Minibinder mutations against an acyl-CoA thioester hydrolase

The target is an acyl-CoA thioester hydrolase from Gammaproteobacteria, possibly a single domain of the enzyme.

Target sequence: MQNPIHQYDFRVYYEDTDAGGIVYYANYLKFLERARTEWLRSFGIEQHGLLEQNIGFVVKRVEMDYIAAAKFDDVLHVNTQIIELKRASMLFKQQIINSNNISLVSAQIRVACVDLKKMKPIAIPAFILGEISSVI

Starting binder, 87 residues: SKKEIIRNFIKSFFEELSESEIKLLKPIYKFIKKKKAEEYDFDFLKRLLKEFEKEFKNLKGSSEEKIDVLTRVYASLYSLYRALSNS

Computed backbone of the complex, before any changes:
Amino acid sequence: MQNPIHQYDFRVYYEDTDAGGIVYYANYLKFLERARTEWLRSFGIEQHGLLEQNIGFVVKRVEMDYIAAAKFDDVLHVNTQIIELKRASMLFKQQIINSNNISLVSAQIRVACVDLKKMKPIAIPAFILGEISSVI
Amino acid sequence: SKKEIIRNFIKSFFEELSESEIKLLKPIYKFIKKKKAEEYDFDFLKRLLKEFEKEFKNLKGSSEEKIDVLTRVYASLYSLYRALSNS
């Protein structure tokens, strides 16, 4: 059995694309980040509240395969699944799929929980670990 | 504060980069060095993200190592930006 997959859906608008209607490469990273934010929000956890406590999740590693381009007006599905949970970090598997079920981007992204004032790794807060553990 | 967090974040990232990684990010590194750390505010973070986006538009012919470093650092900076904005 695999861990649950969270799906975040959105439409590509003109601002996401170059003049030819092709999504800019950096925007795939933005789409992936939005999906991780919504994944965390699905547990009732908002990054603004964590930031007030100087707690942040810092991306430490990205492995990304760019398979095919997304285009203006595409509806995209971003799938997010946690595939490893450590005391101070999480490994995400994320995929961007179009409405025809064609894979566009595949990524593995490691984030570390960090004290943002000291920029040092810290343990993921217990209430966050509890929420994540309850569904995996 | 936002400004203190941004300053510490940017400094930490560039302190962790090797000399070879800094060379791969030379335009970004020059952009950062134009300002003192006391000037790293939210507007600076937004401008820094745009400098990375320019680099991504010019990836043809770039090494895998350069693309990996750009991607990792941009992904982290963008996540910080999102957390600091009421998006």

The target's site includes a helical face (Tyr25, Ala26, Leu29, Lys30, Glu33), a strand running from Gly56 to Met64, and nearby Leu51, Leu116 and Met119. The binder meets it with helices 1, 3 and 4. All structures and outcomes here are computed, and none has been confirmed by experiment. Each variant is compared with the reference, the best design so far.

1. F9L and A75K. Binder Phe9 rests on target Val58, Leu116 and Met119, and binder Ala75 on target Val59. Against the starting design, predicted binding is far worse. The variant has no reliable pose, but a long, charged lysine plausibly fits badly against the hydrophobic strand.

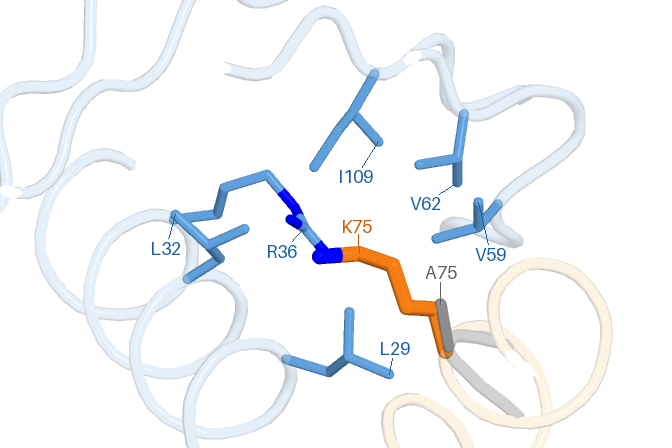
A75K near target Leu29, Val59 and Val62, with the old side chain gray, the new one orange and target residues blue. Throughout, dashed lines are the polar contacts of just the one model drawn; a bond that most other predictions lack is treated as absent in the text.

2. S12A, F56L and A75G. Binder Ser12 touches target Met119, Phe56 lies on target Tyr25 and Ala26, and Ala75 meets target Val59. The set is a predicted loss for binding. Ala12 and Leu56 keep their partners, while Gly75 only grazes Val59. Glycine may cost both packing and helix stability.

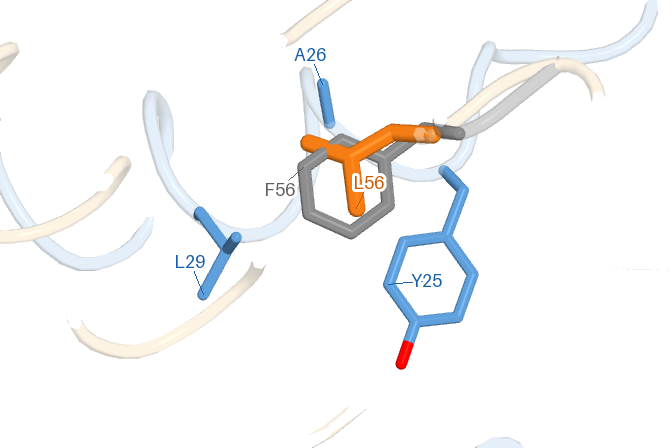
F56L beside target Tyr25, Ala26 and Leu29.

3. D68R and T71E, both in helix 4. Binder Asp68 has no steady partner, and Thr71 sits against target Leu29 and Val62. This binder is predicted to bind more strongly and becomes the reference. Glu71 keeps that packing, reaches target Tyr25 and hydrogen-bonds to it, which may outweigh a lost salt bridge between binder Glu16 and target Lys60. Arg68 makes no steady contact, though its contribution cannot be separated out.

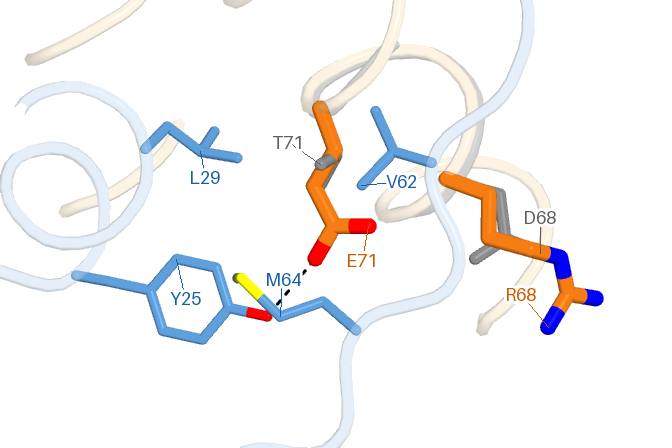
T71E and D68R with target Tyr25, Leu29, Val62 and Met64.

4. F9Y, F56L and R72P. Binder Phe9 covers target Val58, Leu116 and Met119, Phe56 covers target Tyr25, Ala26 and Leu29, and Arg72 leans on target Lys60. I'd call this a heavy loser for predicted binding. Tyr9 keeps its partners, Leu56 loses Leu29, and Pro72 touches target Val62 instead of Lys60. Proline lacks the backbone NH a helix needs, making it the likeliest cause.

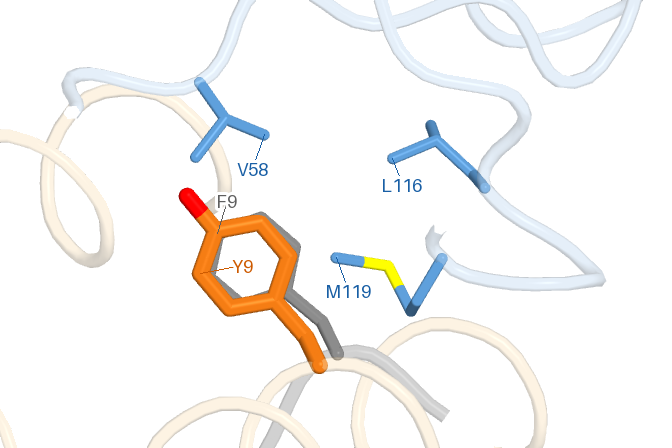
F9Y against target Val58, Leu116 and Met119.

5. F9L and A75W. Binder Phe9 sits on target Val58, Leu116 and Met119, and Ala75 on target Val59. The variant is classed as strongly affinity-reducing in the prediction. Leu9 retains only Met119. Trp75 hydrogen-bonds to the target's Leu29 backbone and reaches as far as Leu32, Arg36 and Ile109. Despite these contacts, its bulk may keep helix 4 from seating properly.

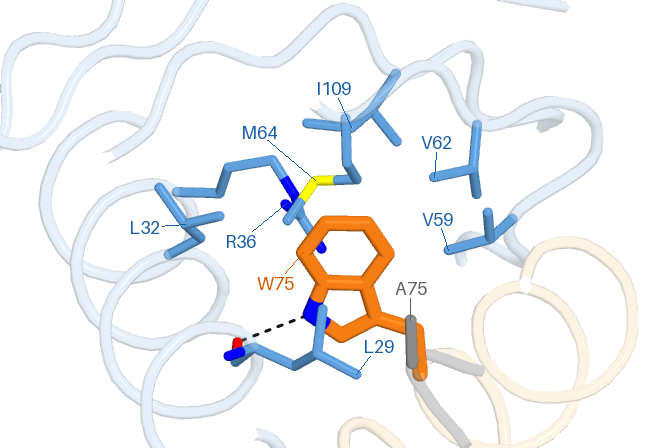
A75W among target Leu29, Leu32, Arg36, Val59 and Ile109.

6. Y74E and S79P. Binder Tyr74 lies across target Ala26, Leu29 and Lys30, while Ser79 brushes target Glu33, Gln47 and Phe57. Modelled binding is judged far worse than the reference's. No dependable pose emerges. Replacing a packed ring with a charge and putting proline into helix 4 could each be responsible.

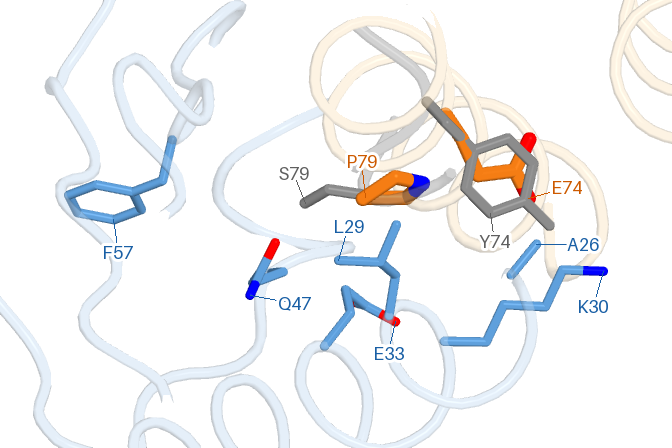
Y74E and S79P near target Ala26, Leu29, Lys30 and Glu33.

7. L59I, Y74E and Y78P. Binder Leu59 touches target Tyr25, Tyr74 covers target Ala26, Leu29 and Lys30, and Tyr78 covers target Lys30 and Glu33. Together they are a large predicted loss. The binder's placement is again uncertain. Losing both rings and interrupting the helix probably matters more than the conservative loop mutation.

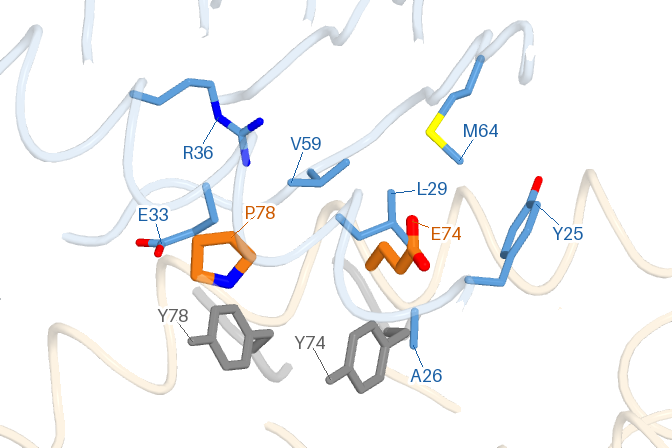
Y74E and Y78P laid onto the earlier design's pose, near target Ala26, Leu29 and Glu33.

8. E71F and R72D. Binder Glu71 hydrogen-bonds to target Tyr25 and touches Leu29 and Val62, while Arg72 rests on target Lys60. This binder is expected to bind far more weakly. Phe71 adds contact with target Met64 but cannot make the hydrogen bond. Asp72 shifts to target Arg61 and the Val62 backbone. Extra hydrophobic contact apparently does not replace the original interactions.

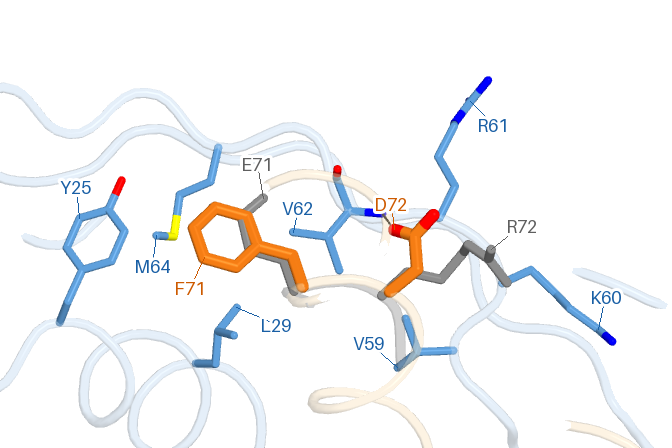
E71F and R72D with target Tyr25, Lys60, Arg61 and Val62.

9. F9Y and A75L. Binder Phe9 contacts target Val58, Leu116 and Met119, and Ala75 contacts target Val59. I'd call the pair a predicted loser. Tyr9 holds the same partners, and Leu75 spreads to target Leu29, Glu33 and Ile109. Crowding at 75 is a plausible reason, as is a hydroxyl on the hydrophobic patch.

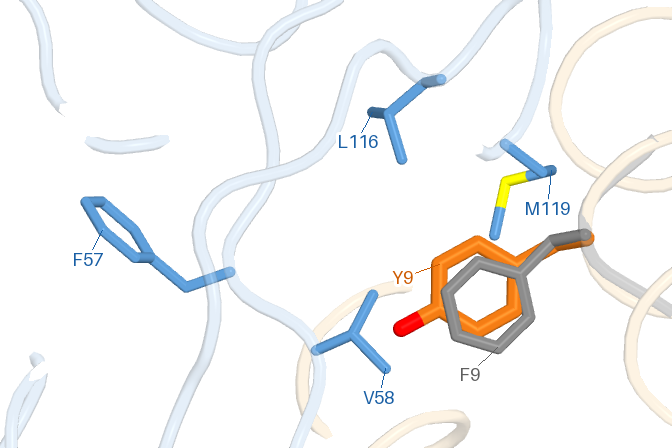
F9Y beside target Phe57, Val58, Leu116 and Met119.

10. E4K, F56E and E71L. Binder Glu4 grazes target Lys117, Phe56 lies on target Tyr25, Ala26 and Leu29, and Glu71 bonds to Tyr25 while touching target Leu29 and Val62. The predicted classification is sharply affinity-reducing. Lys4 has no steady partner, Glu56 keeps only Tyr25, bonding to its backbone, and Leu71 keeps only Leu29. The loss probably reflects thinner packing and the missing hydrogen bond from 71.

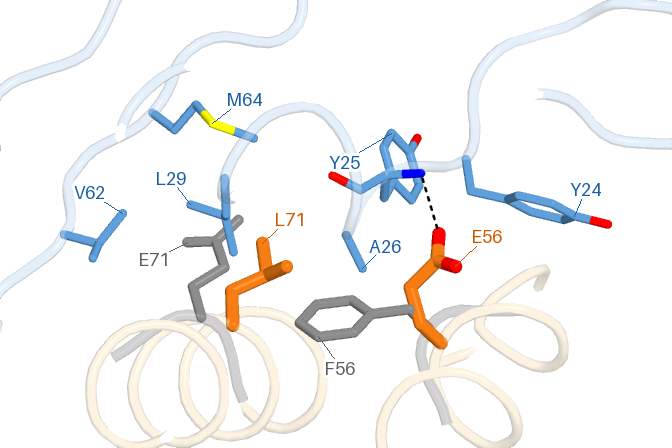
F56E and E71L around target Tyr25, Ala26 and Leu29.

11. F56L, K57N and A83I. Binder Phe56 covers target Tyr25, Ala26 and Leu29, Lys57 touches target Tyr24, and Ala83 meets target Gln47 and Leu51. Predicted binding is judged better, and this variant becomes the reference. Leu56 gives up Leu29, but Asn57 keeps Tyr24 and hydrogen-bonds to the backbone of Tyr25 and Ala26. Ile83 settles against target Leu51 and Gly56. The short amide and the larger hydrophobe are both plausible sources of the gain, though neither is tested alone.

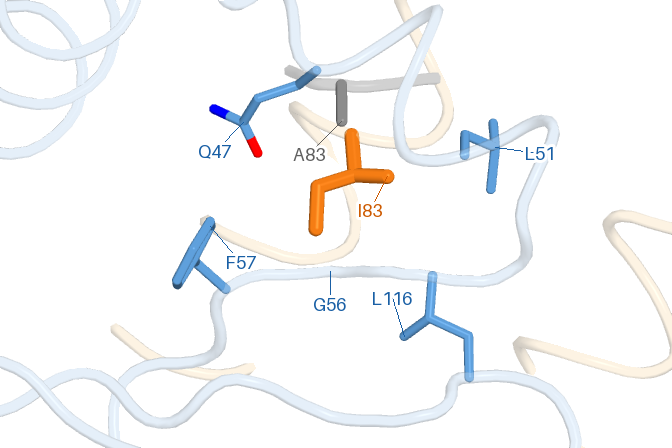
A83I near target Gln47, Leu51 and Gly56.

12. E53W, N57T and Y78E. Binder Glu53 touches target Ala26 and forms a salt bridge with Lys30, Asn57 bonds to the target's Tyr25 and Ala26 backbone, and Tyr78 covers target Lys30 and Glu33. The set is a major loss for computed binding. Trp53 lies on target Tyr24 and Ala26 without the salt bridge, Thr57 loses the backbone bonds, and Glu78 keeps only Lys30. The lost bonds and an acid placed near Glu33 may both hurt.

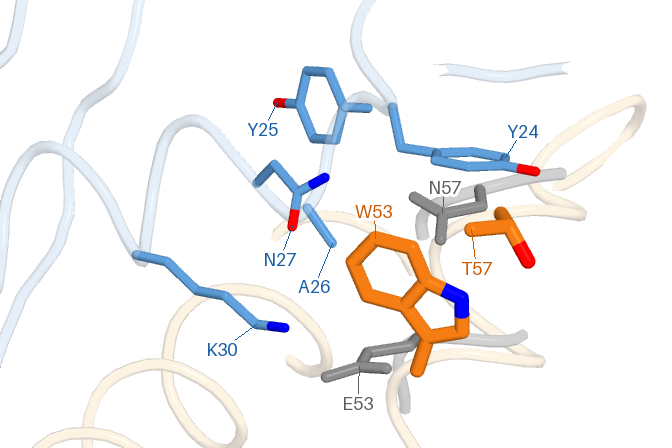
E53W and N57T with target Tyr24, Tyr25, Ala26 and Lys30.

13. N8D, S12E and A75L. Binder Asn8 hydrogen-bonds to the backbone of target Lys117, Ser12 touches target Met119, and Ala75 touches target Val59. This binder is modelled as binding much more weakly. Asp8 loses the bond, Glu12 puts a charge against Met119, and Leu75 extends to target Leu29. Crowding at 75 may be compounded by a looser hold from helix 1.

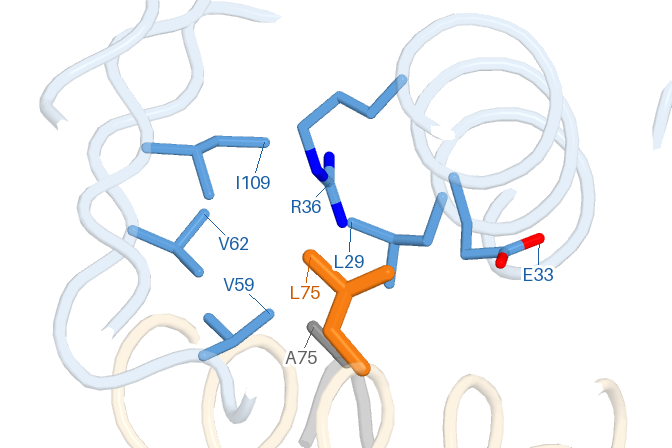
A75L among target Leu29, Glu33, Val59 and Ile109.

14. E53Y and R82A. Binder Glu53 forms a salt bridge with target Lys30, and Arg82 forms one with target Glu33. I'd call this about neutral for predicted binding, so the reference stays. Both bridges go, although Ala82 still touches Glu33. Tyr53 spreads over target Tyr24, Ala26 and Lys30 and hydrogen-bonds to Asn27. Either the bridges add little or the tyrosine compensates.

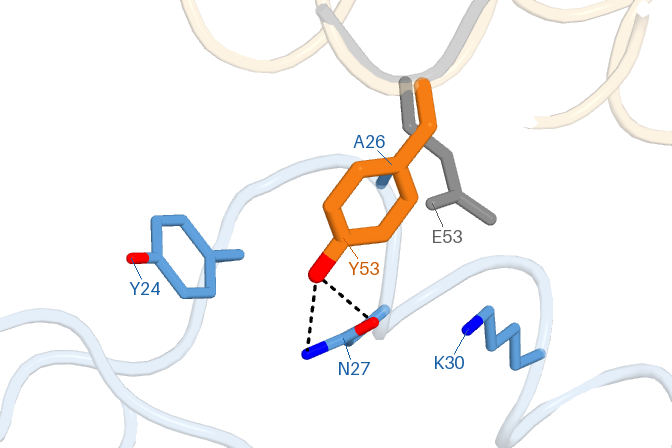
E53Y with target Tyr24, Ala26, Asn27 and Lys30.

15. S12A and I22L. Binder Ser12 touches target Met119, while Ile22 in helix 2 has no steady target partner. The pair is classed as roughly affinity-neutral by prediction and is not carried forward. Neither new residue makes a steady contact, suggesting that Ser12's contribution is minor.

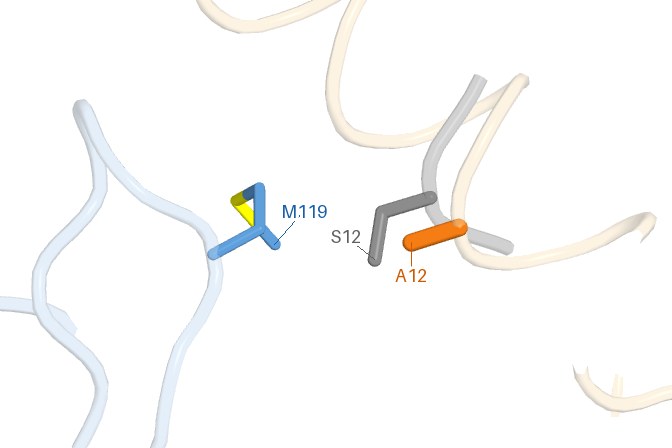
S12A beside target Met119.

16. E53K and Y74L. Binder Glu53 touches target Ala26 and pairs with Lys30, and Tyr74 spans target Ala26, Leu29 and Lys30. Computed binding is judged worse. Lys53 and Leu74 both lose Lys30 while keeping their other partners. Since the bridge can go without a net loss in variant 14, the likelier causes are a positive charge near Lys30 and the missing ring.

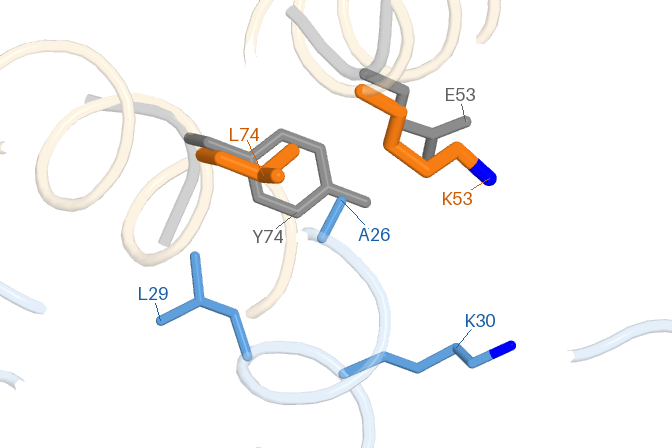
Y74L and E53K with target Ala26, Leu29 and Lys30.

The best design is variant 11, which carries F56L, K57N, D68R, T71E and A83I. It is predicted to bind far better than the start, with a confidently modelled interface in which binder Arg68 also hydrogen-bonds to the backbone of target Met64.

Final sequence: SKKEIIRNFIKSFFEELSESEIKLLKPIYKFIKKKKAEEYDFDFLKRLLKEFEKELNNLKGSSEEKIRVLERVYASLYSLYRILSNS

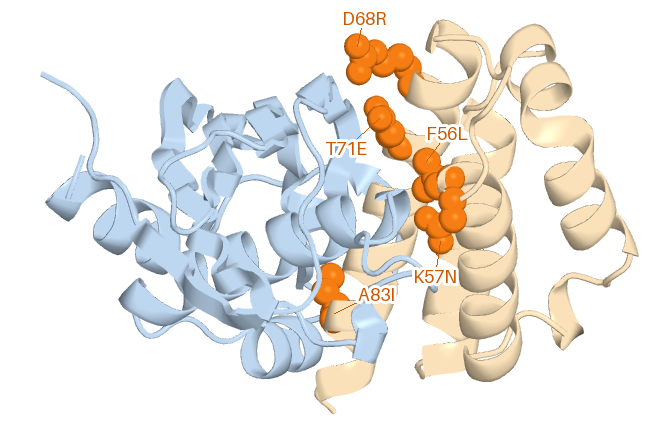
The whole final complex, with the target pale blue, the binder pale orange and side chains that differ from the start as orange spheres.

Because mutations come in groups, the preferences of single positions are inferences. The predictions favor an unbroken helix 4, with alanine at binder position 75 against target Val59, tyrosines at 74 and 78 on the target's helical face, arginine at 72 along target Lys60, and a hydrophobe such as isoleucine at 83 by target Leu51. They also favor well-placed polar groups: binder Glu71 for target Tyr25, Asn57 for the target's Tyr25 and Ala26 backbone, and Asn8 for the target's Lys117 backbone. Binder position 56 suits leucine or phenylalanine, and position 9 suits phenylalanine against target Val58 and Met119. The salt bridges from binder positions 53 and 82 look more negotiable.

The predictions disfavor prolines in helix 4, glycine or larger residues at 75, purely hydrophobic residues at 71, lysine at 53, and acids in place of the binder's packed rings.